A tutorial on designing a minibinder against a bacterial NTPase

The surface this binder covers is a patch of β-strands edged by loops, rich in positively charged arginine and lysine, with several aromatic and greasy side chains set among them. It belongs to an NTPase from a Bacillota bacterium, a protein of the class that hydrolyzes nucleoside triphosphates. In this document, any effect on binding is a computed prediction, and the structures are computed too; nothing was measured.

The target sequence, which may be one domain of the protein: MNMRRNLFLTGPKHVGKSTALFSALLKFPVTLGGFRVDRVFEGRRLRAFRIIDLDTSSSADISTARKGGWDIHLEAFETVGAEAVRRGIRSADLVVMDELGRFELRAYGFRQAVTDALDSPVPVVGVLKEDDNPFLKEIRSRDDTEILEVTEESRDDIRRYVEDWLSRVLAEK

The starting binder, a minibinder of 83 residues: GKYFVLKYKGKDYKVNIPQEGPKPTEEELMIGISSLYDVVDDIDDSDDDEADIILELWDGDNLKSHVYASFEDFDDALEEVLA

In silico complex, binder last:
């Protein structure tokens, strides 16, 4: 049985997937590549989603709020996001992708960088939004990629699973 | 302590606001708000953006505020329930 070198958490967002992931990562003092997406608030109102390069802290808004929706900024994916991933392939112990969703569907350079990371020998760990789009479907279908469903009932077990997974993939380097 | 309840299609979603003292700090409130957006993101039905919601703010057994809204107006409802 081949060990899969890529792992994504999926499931409801409110059960704490990102918290479990980053809590597990704290135990491993390795060089992280890749990115995190954060909510940006103006006061108490959600204004934007921001992609942040985990290596350099470079950031850009991938979307900004407007009445009834979001203005999507593909250039943030194509610059900050893609470089965070590409640099991770070149020089990181582990590439993090938190979270892949639906805003990036037309960011073809970024999507290629993601695919290149999944194809690379560098392990990838991340979070996939529960969305039925062709980009995320392709990732879920990969033979080298494990998808782990997180529920409220399994959250503590998932943190331990991620820690054990990290221990195995990082030891094999 | 304080918490939100979001009511949607007959189900209640409780979201705690961290609170060490007698009132949440702004930082603690923002953690609660972020958690509430996690619930909203999970339950958002793309087929029915106009579905009704009730957003409530509680303190223990005391209902402090509530707002009737649709999902598309959630941001305004959140601002109102905290006003």
């Amino acid at each position: 049985m081949n060990m899969r070198r890529n792992l994504f958490l999926t499931g409801p967002k409110h059960v704490g997937k990102s918290t479990a992931l980053f809590s597990a990562l704290l135990k491993f003092p390795v060089t992280l590549g890749g990115f995190r997406v954060d909510r940006v608030f103006e006061g108490r109102r959600l204004r934007a989603f921001r992609i942040i390069d985990l290596d350099t802290s470079s950031s850009a808004d991938i979307s900004t709020a407007r009445k009834g929706g979001w203005d999507i900024h593909l250039e943030a994916f194509e610059t900050v996001g893609a470089e965070a991933v590409r640099r991770g392939i070149r020089s990181a112990d582990l590439v993090v992708m938190d979270e892949l969703g639906r805003f990036e569907l037309r960011a073809y350079g970024f999507r290629q960088a993601v695919t290149d990371a999944l194809d690379s020998p560098v392990p990838v760990v991340g979070v996939l939004k529960e969305d039925d789009n062709p980009f995320l479907k392709e990732i879920r279908s990969r033979d080298d990629t494990e998808i782990l469903e997180v529920t409220e009932e399994s959250r503590d077990d998932i943190r331990r699973y991620v820690e054990d997974w990290l221990s195995r993939v990082l030891a094999e380097k | 302590g304080k918490y939100f309840v979001l009511k949607y299609k007959g189900k209640d979603y409780k979201v705690n606001i961290p609170q060490e003292g007698p009132k949440p700090t702004e930082e603690e409130l923002m953690i609660g708000i972020s958690s509430l957006y996690d619930v909203v993101d999970d339950i958002d039905d793309s087929d029915d953006d106009e579905a009704d919601i009730i957003l409530e703010l509680w303190d223990g057994d005391n209902l402090k505020s509530h707002v009737y809204a649709s999902f598309e107006d959630f941001d305004d409802a959140l601002e109102e329930v905290l006003a």

On the target, the strands contribute Arg39, Phe41, Arg45, Leu46, Arg47, Phe49, Gly69, Trp70 and Ile72, and the loops add Lys13, His14, Gly43, Arg44, Gly68, Arg102, Phe103 and Lys129. The binder meets them mostly with its first helix. There, Glu26 forms a salt bridge with target Arg44, Asp38 and Asp41 do so with Arg39, and Met30, Ile33 and Tyr37 pack on Phe41 and its neighbors. From the second helix, Asp76 and Glu79 both pair with Arg45. Each step below mutates the running best, which at first is this starting design.

What happens if two side chains on the first helix are trimmed, with E26D shortening an acid and Y37F removing a tyrosine's hydroxyl?

Prediction: the double mutant is a far poorer predicted binder, and the running best stays as it is. Before the change, Glu26 pairs with target Arg44, and Tyr37 packs on Arg39, Phe41 and Leu46. Afterwards the model no longer places the binder with confidence, so there are no new contacts to read. A shorter acid may reach Arg44 less well, but the two mutations came together and the blame can't be divided.

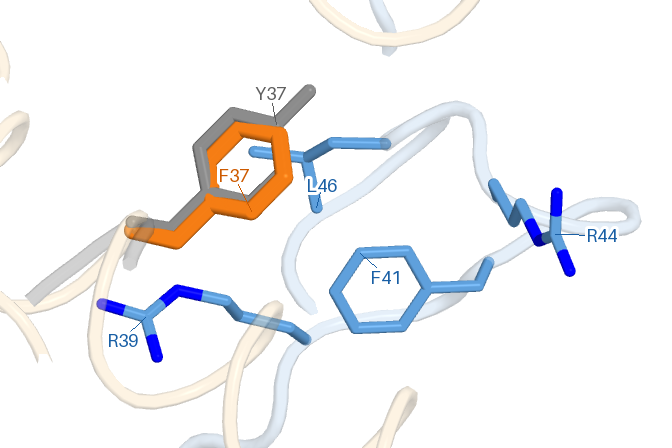
Close-up of Y37F, with the old side chain in gray, the new one in orange and target residues Arg39, Phe41, Arg44 and Leu46 in blue. The close-ups each come from a single predicted structure, whose polar contacts are dashed; the text counts only contacts that most of the models share.

What if the acid at 26 becomes greasy, E26L, while a small polar residue further along the same helix becomes acidic, S34D?

Prediction: this pair is strongly damaging, and the running best is unchanged. Leu26 can't form the salt bridge that Glu26 makes with target Arg44. Ser34 makes only a slight contact with Arg39 to begin with. Again the predicted placement is lost, and the likeliest reading is that the missing charge at 26 matters, though S34D can't be cleared.

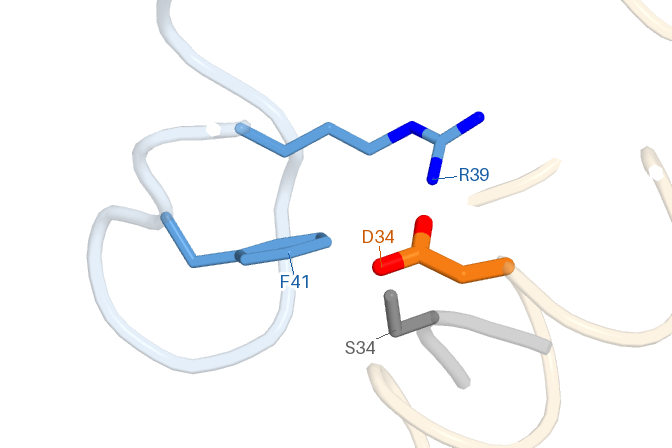
Close-up of S34D, the variant laid onto the earlier design's pose, with target residues Arg39 and Phe41.

Can the second helix take smaller side chains, with E79D shortening an acid and L82A cutting back a leucine?

Prediction: the change is tolerated, with binding about the same, so the running best is kept. Asp79 still forms the salt bridge with target Arg45 that Glu79 made. Leu82 only grazed Arg44, and Ala82 now makes a hydrogen bond to it through its backbone. Keeping the negative charge at 79 probably explains why so little is lost there.

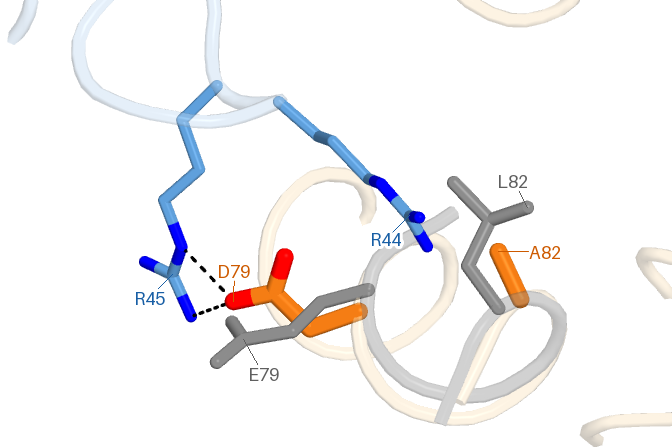
Close-up of E79D and L82A, with target residues Arg44 and Arg45.

What if a charge on the first helix is reversed, D38K, alongside the same E79D?

Prediction: binding again comes out about the same, and the running best doesn't change. Asp38 packs on target Lys13 and His14 and pairs with Arg39; Lys38 packs on Lys13 and Arg39, putting like charges close together. That should be unfavorable. Elsewhere Ser34 gains packing on Phe41 and Tyr37 a hydrogen bond to the backbone of Leu46, while Leu29 and Ile33 lose packing. These contacts don't settle why the reversal costs so little.

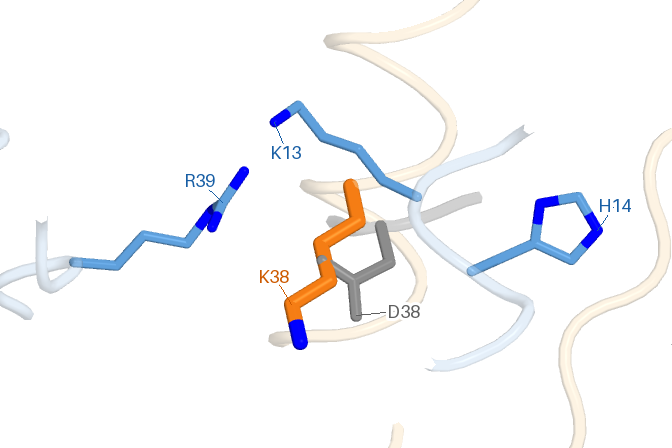
Close-up of D38K, with target residues Lys13, His14 and Arg39.

What if E79D is instead joined by a new acid on the first helix, S35D?

Prediction: this pair is predicted to strengthen binding, and it becomes the running best. Ser35 had no steady contact, whereas Asp35 packs on target His14. Asp79 keeps the salt bridge with Arg45, and Asp41 now pairs with Arg102 instead of Arg39. Since E79D was tolerated in two other pairs, S35D is the likelier source of the gain, perhaps because an acid suits the polar, basic surroundings of His14. No variant tests it alone.

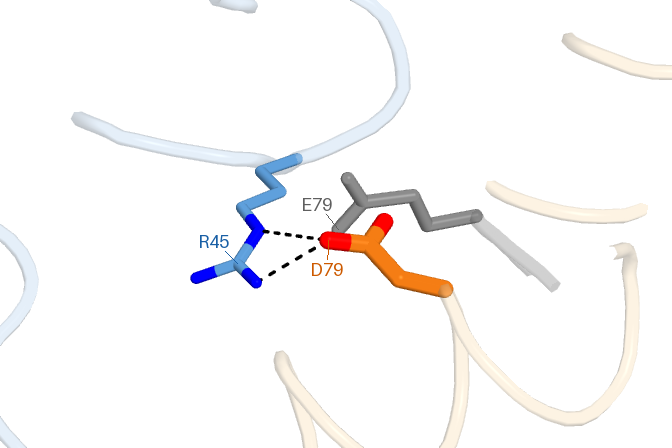
Close-up of E79D, with target residue Arg45.

Do two aspartates on the first helix need their charge, or will the neutral, polar D38N and D41S serve?

Prediction: the neutral pair is far poorer, so the running best remains. Asn38 still packs on target Lys13 and trades its salt bridge with Arg39 for a hydrogen bond. Asp41 had paired with Arg102 and Lys129, while Ser41 only brushes Trp70 and Arg102. Losing two negative charges against a basic surface is a plausible cause.

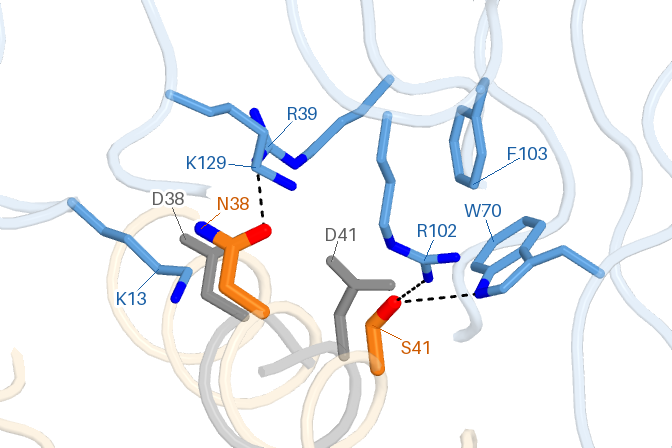
Close-up of D41S and D38N, with target residues Lys13, Arg39, Trp70, Arg102, Phe103 and Lys129.

What if position 41 becomes greasy instead, D41I, with the mild swap I31L earlier in the helix?

Prediction: the new pair is a better predicted binder, and both mutations carry forward. Ile41 gives up the salt bridges with target Arg102 and Lys129 but packs on Phe49, Trp70 and Phe103, and its backbone hydrogen-bonds to Arg102. Neighboring Asp42 takes up a salt bridge with Arg102. Position 31 has no steady contact before or after. A greasy side chain probably suits this aromatic pocket in a way that small, polar Ser41 could not.

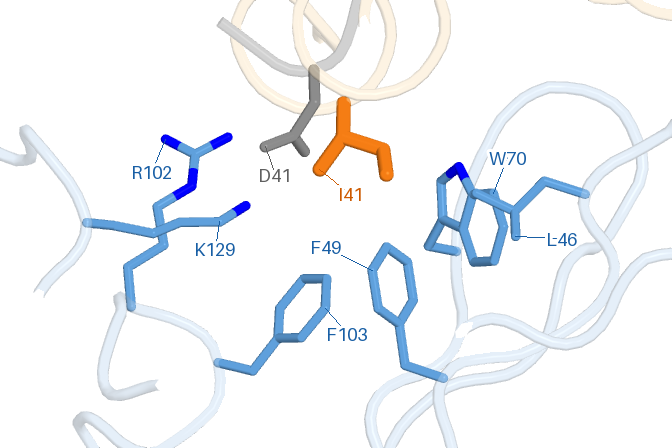
Close-up of D41I, with target residues Leu46, Phe49, Trp70, Arg102, Phe103 and Lys129.

What if a greasy residue on the first helix becomes acidic, M30E, while an acid on the second becomes basic, D76R?

Prediction: together these are strongly damaging, and the running best holds. Met30 packs on target Phe41 and Arg44, but Glu30 hardly meets Phe41. Asp76 forms a salt bridge with Arg45, which Arg76 can't replace, and like charges there should repel. A salt bridge between Asp73 and target Lys67 also disappears. Either mutation could be responsible.

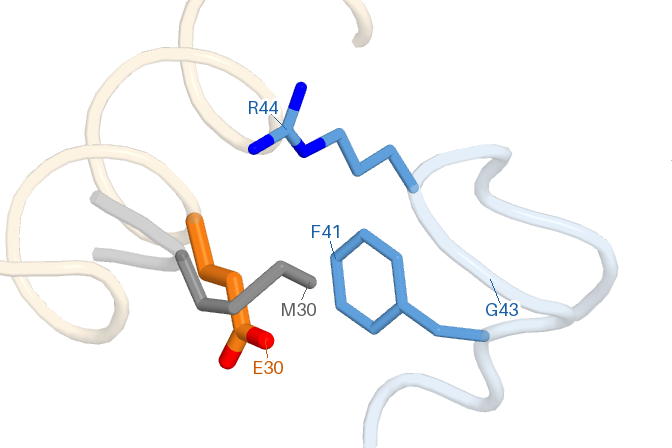
Close-up of M30E, with target residues Phe41, Gly43 and Arg44.

Near the end of the first helix and in the loop after it, can two acids be exchanged for leucine, D45L and E50L?

Prediction: this exchange is advantageous, and the double mutant becomes the running best. Neither acid had a steady contact. Leu45 now packs on target Ile72 and Phe103, while Leu50 only grazes Gly68. Tyr37 also gains packing on Trp70, and Asp38 a salt bridge with Arg102. Greasy contact at 45 is the likelier contributor, though the two mutations are not separated.

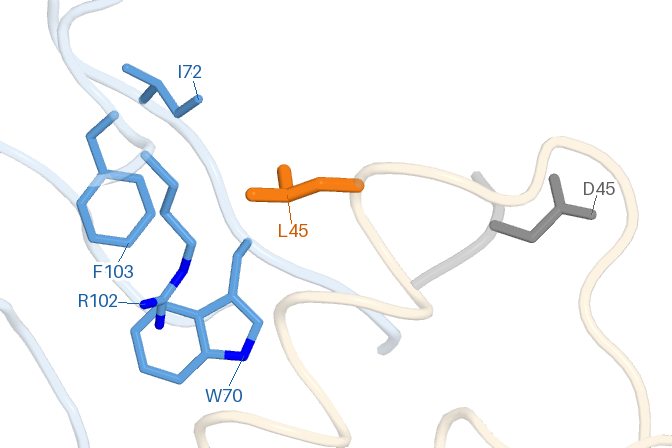
Close-up of D45L, the old binder laid onto the new pose, with target residues Trp70, Ile72, Arg102 and Phe103.

Does the exact greasy side chain matter, if L45I is paired with the larger, aromatic L78F on the second helix?

Prediction: this version is far poorer, and the running best stays. Ile45 loses the packing on target Ile72 and Phe103 and just touches Gly68. Phe78 packs on Arg44, which Leu78 hardly met, yet that gain doesn't rescue the design. Asp38 also loses its salt bridge with Arg102. Leucine and isoleucine are equally large and greasy, so the contacts show what is lost at 45 without explaining why.

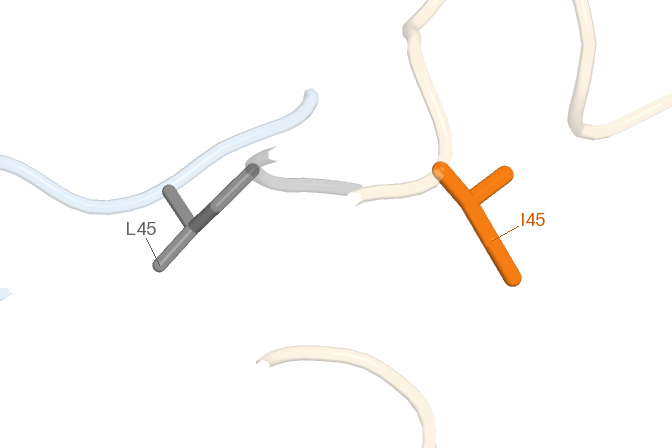
Close-up of L45I, the old binder laid onto the new pose, with no target residue close enough to be drawn.

Now that the surroundings have changed, how does D38N fare when paired with L82A?

Prediction: binding is predicted to weaken greatly, and the running best is retained. Asp38 now forms salt bridges with target Lys13, Arg39 and Arg102; Asn38 keeps only a hydrogen bond to Arg39. Ala82 again hydrogen-bonds to Arg44 through its backbone, and L82A was tolerated in an earlier pair. That points toward the lost charge at 38, without proving it.

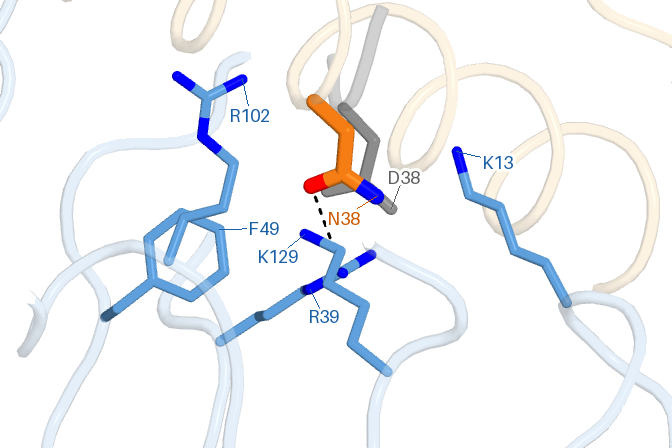
Close-up of D38N, with target residues Lys13, Arg39, Phe49, Arg102 and Lys129.

What if the serine at 35 is restored, D35S, together with E26L?

Prediction: the pair is strongly damaging, so nothing is carried forward. In the running best, Asp35 packs on target Lys13 and His14 and hydrogen-bonds to His14, while Glu26 pairs with Arg44. With both acids gone, the model finds no placement it trusts. Losing two charges that face basic residues may be the reason, but their shares are unknown.

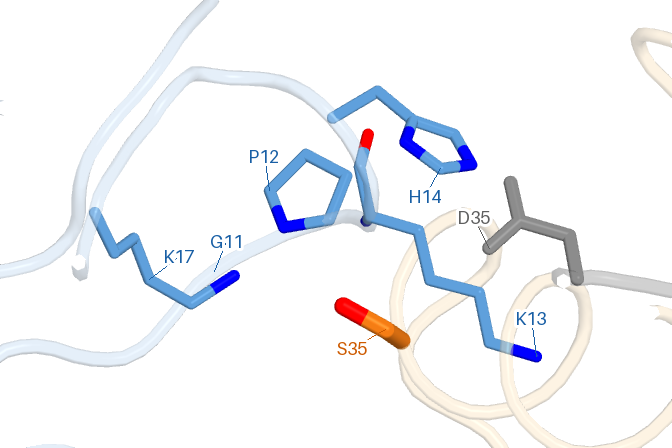
Close-up of D35S, the variant laid onto the earlier design's pose, with target residues Gly11, Pro12, Lys13, His14 and Lys17.

Would a neutral side chain of nearly the same size do at 26, E26Q, with a bulky aromatic at 31, L31Y?

Prediction: this is a poorer predicted binder, and the running best stands. Gln26 makes no steady contact where Glu26 paired with target Arg44, which suggests that charge, more than size, is what counts there. Tyr31 still packs on His14 but loses the backbone hydrogen bond that Leu31 makes to it. Packing by Pro18 on His14 and by Tyr37 on Trp70 goes too. Which mutation costs more is unclear.

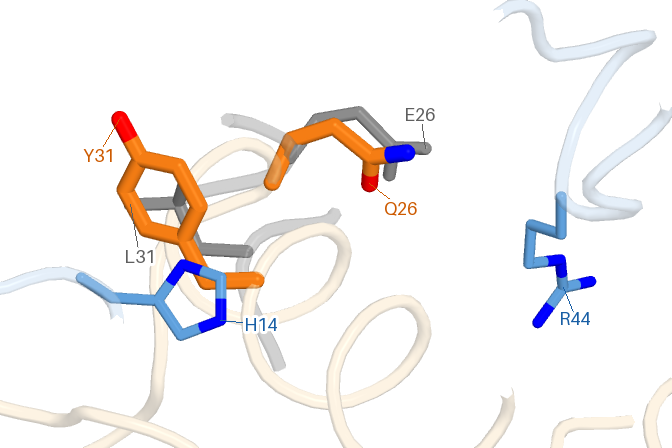
Close-up of L31Y and E26Q, with target residues His14 and Arg44.

Can two more acids give way to greasy residues, D44L on the first helix and D79W on the second?

Prediction: the result is about the same, a tolerated change that doesn't displace the running best. Leu44 still packs on target Gly69 but loses the side-chain hydrogen bond to the backbone of Trp70. Trp79 merely skims Arg45, where Asp79 had a salt bridge. Asp76 still pairs with Arg45, which may soften that loss.

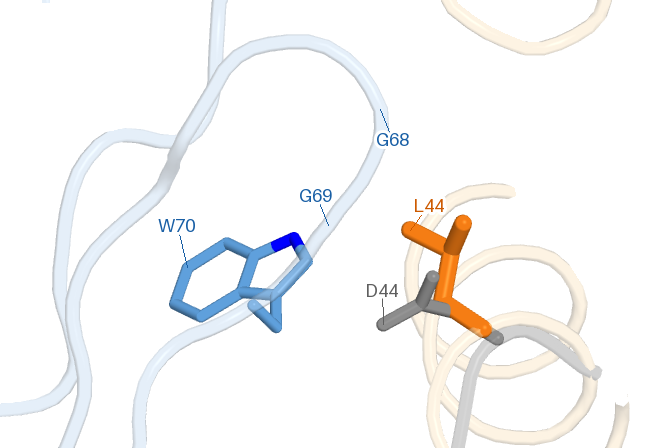
Close-up of D44L, with target residues Gly68, Gly69 and Trp70.

What if position 45 goes back to an acid, L45D, while the acid at 79 is lengthened, D79E?

Prediction: binding is predicted to weaken, and the running best is kept. Asp45 has no steady contact, so the packing on target Ile72 and Phe103 is gone. Glu79 keeps its salt bridge with Arg45, which makes it the less likely culprit. Asp38 and Ile41 also lose contacts with Arg102. A charged side chain is probably a poor match for the greasy spot that Leu45 fills.

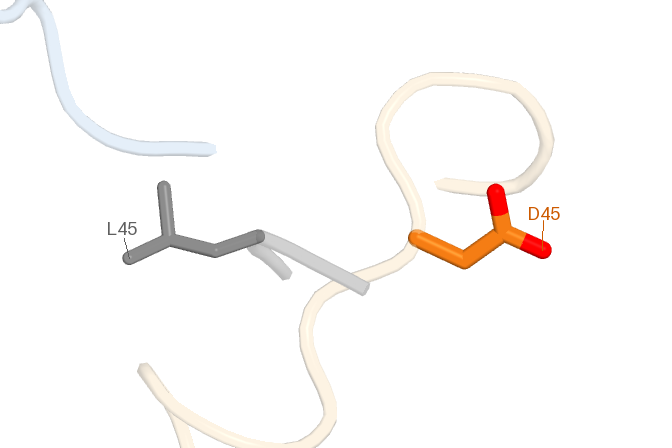
Close-up of L45D, the old binder laid onto the new pose, with no target residue close enough to be drawn.

The overall best is therefore the starting design carrying S35D, E79D, I31L, D41I, D45L and E50L. It is a far better predicted binder than the start, and the model places it confidently: GKYFVLKYKGKDYKVNIPQEGPKPTEEELMLGISDLYDVVIDIDLSDDDLADIILELWDGDNLKSHVYASFEDFDDALDEVLA

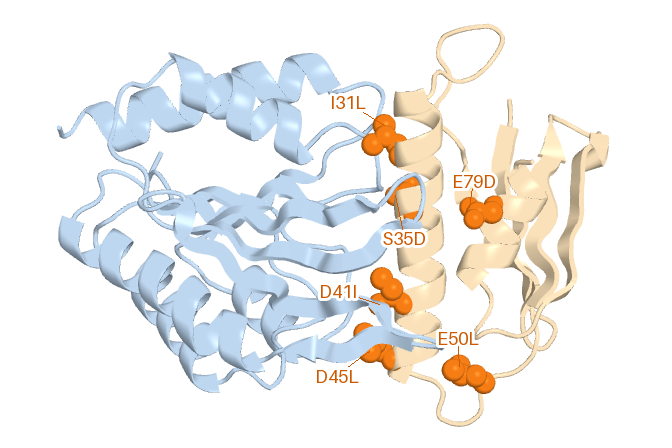
The whole final complex, with the target in pale blue, the binder in pale orange and the side chains that differ from the start shown as orange spheres.

What does this target want from a binder? The predictions favor a first helix that offers acids to the basic rim and greasy side chains to the pocket between. At 26 they favor glutamate, facing target Arg44: aspartate, leucine and glutamine all appear in poorer designs, though always beside another mutation. At 35 they favor aspartate, near Lys13 and His14. At 38 they favor aspartate, facing Lys13, Arg39 and Arg102. Asparagine there falls far behind with two different partners; lysine was tolerated, but only in the starting design, where Asp38 had fewer salt bridges to lose.

The greasy positions are 30, 41 and 45. Met30 covers Phe41 and Arg44, Ile41 sits against Phe49, Trp70 and Phe103, and Leu45 reaches Ile72 and Phe103. At 45, both isoleucine and aspartate come with losses, so the fit looks particular. Tyr37 bridges the two kinds of surface, packing on Arg45, Leu46 and Trp70 and hydrogen-bonding to the backbone of Leu46; its one replacement, phenylalanine, did badly in a pair.

The second helix looks more forgiving. Position 79 accepts aspartate or glutamate facing Arg45, and even tryptophan was tolerated in a pair. Asp76 also pairs with Arg45, and the one design with arginine there did badly. The predictions therefore advise against placing positive charge at 76, neutralizing the acids at 26, 35 and 38, or putting polar or charged groups at 30 and 45. Because every step changed two residues, these remain leanings to test one mutation at a time.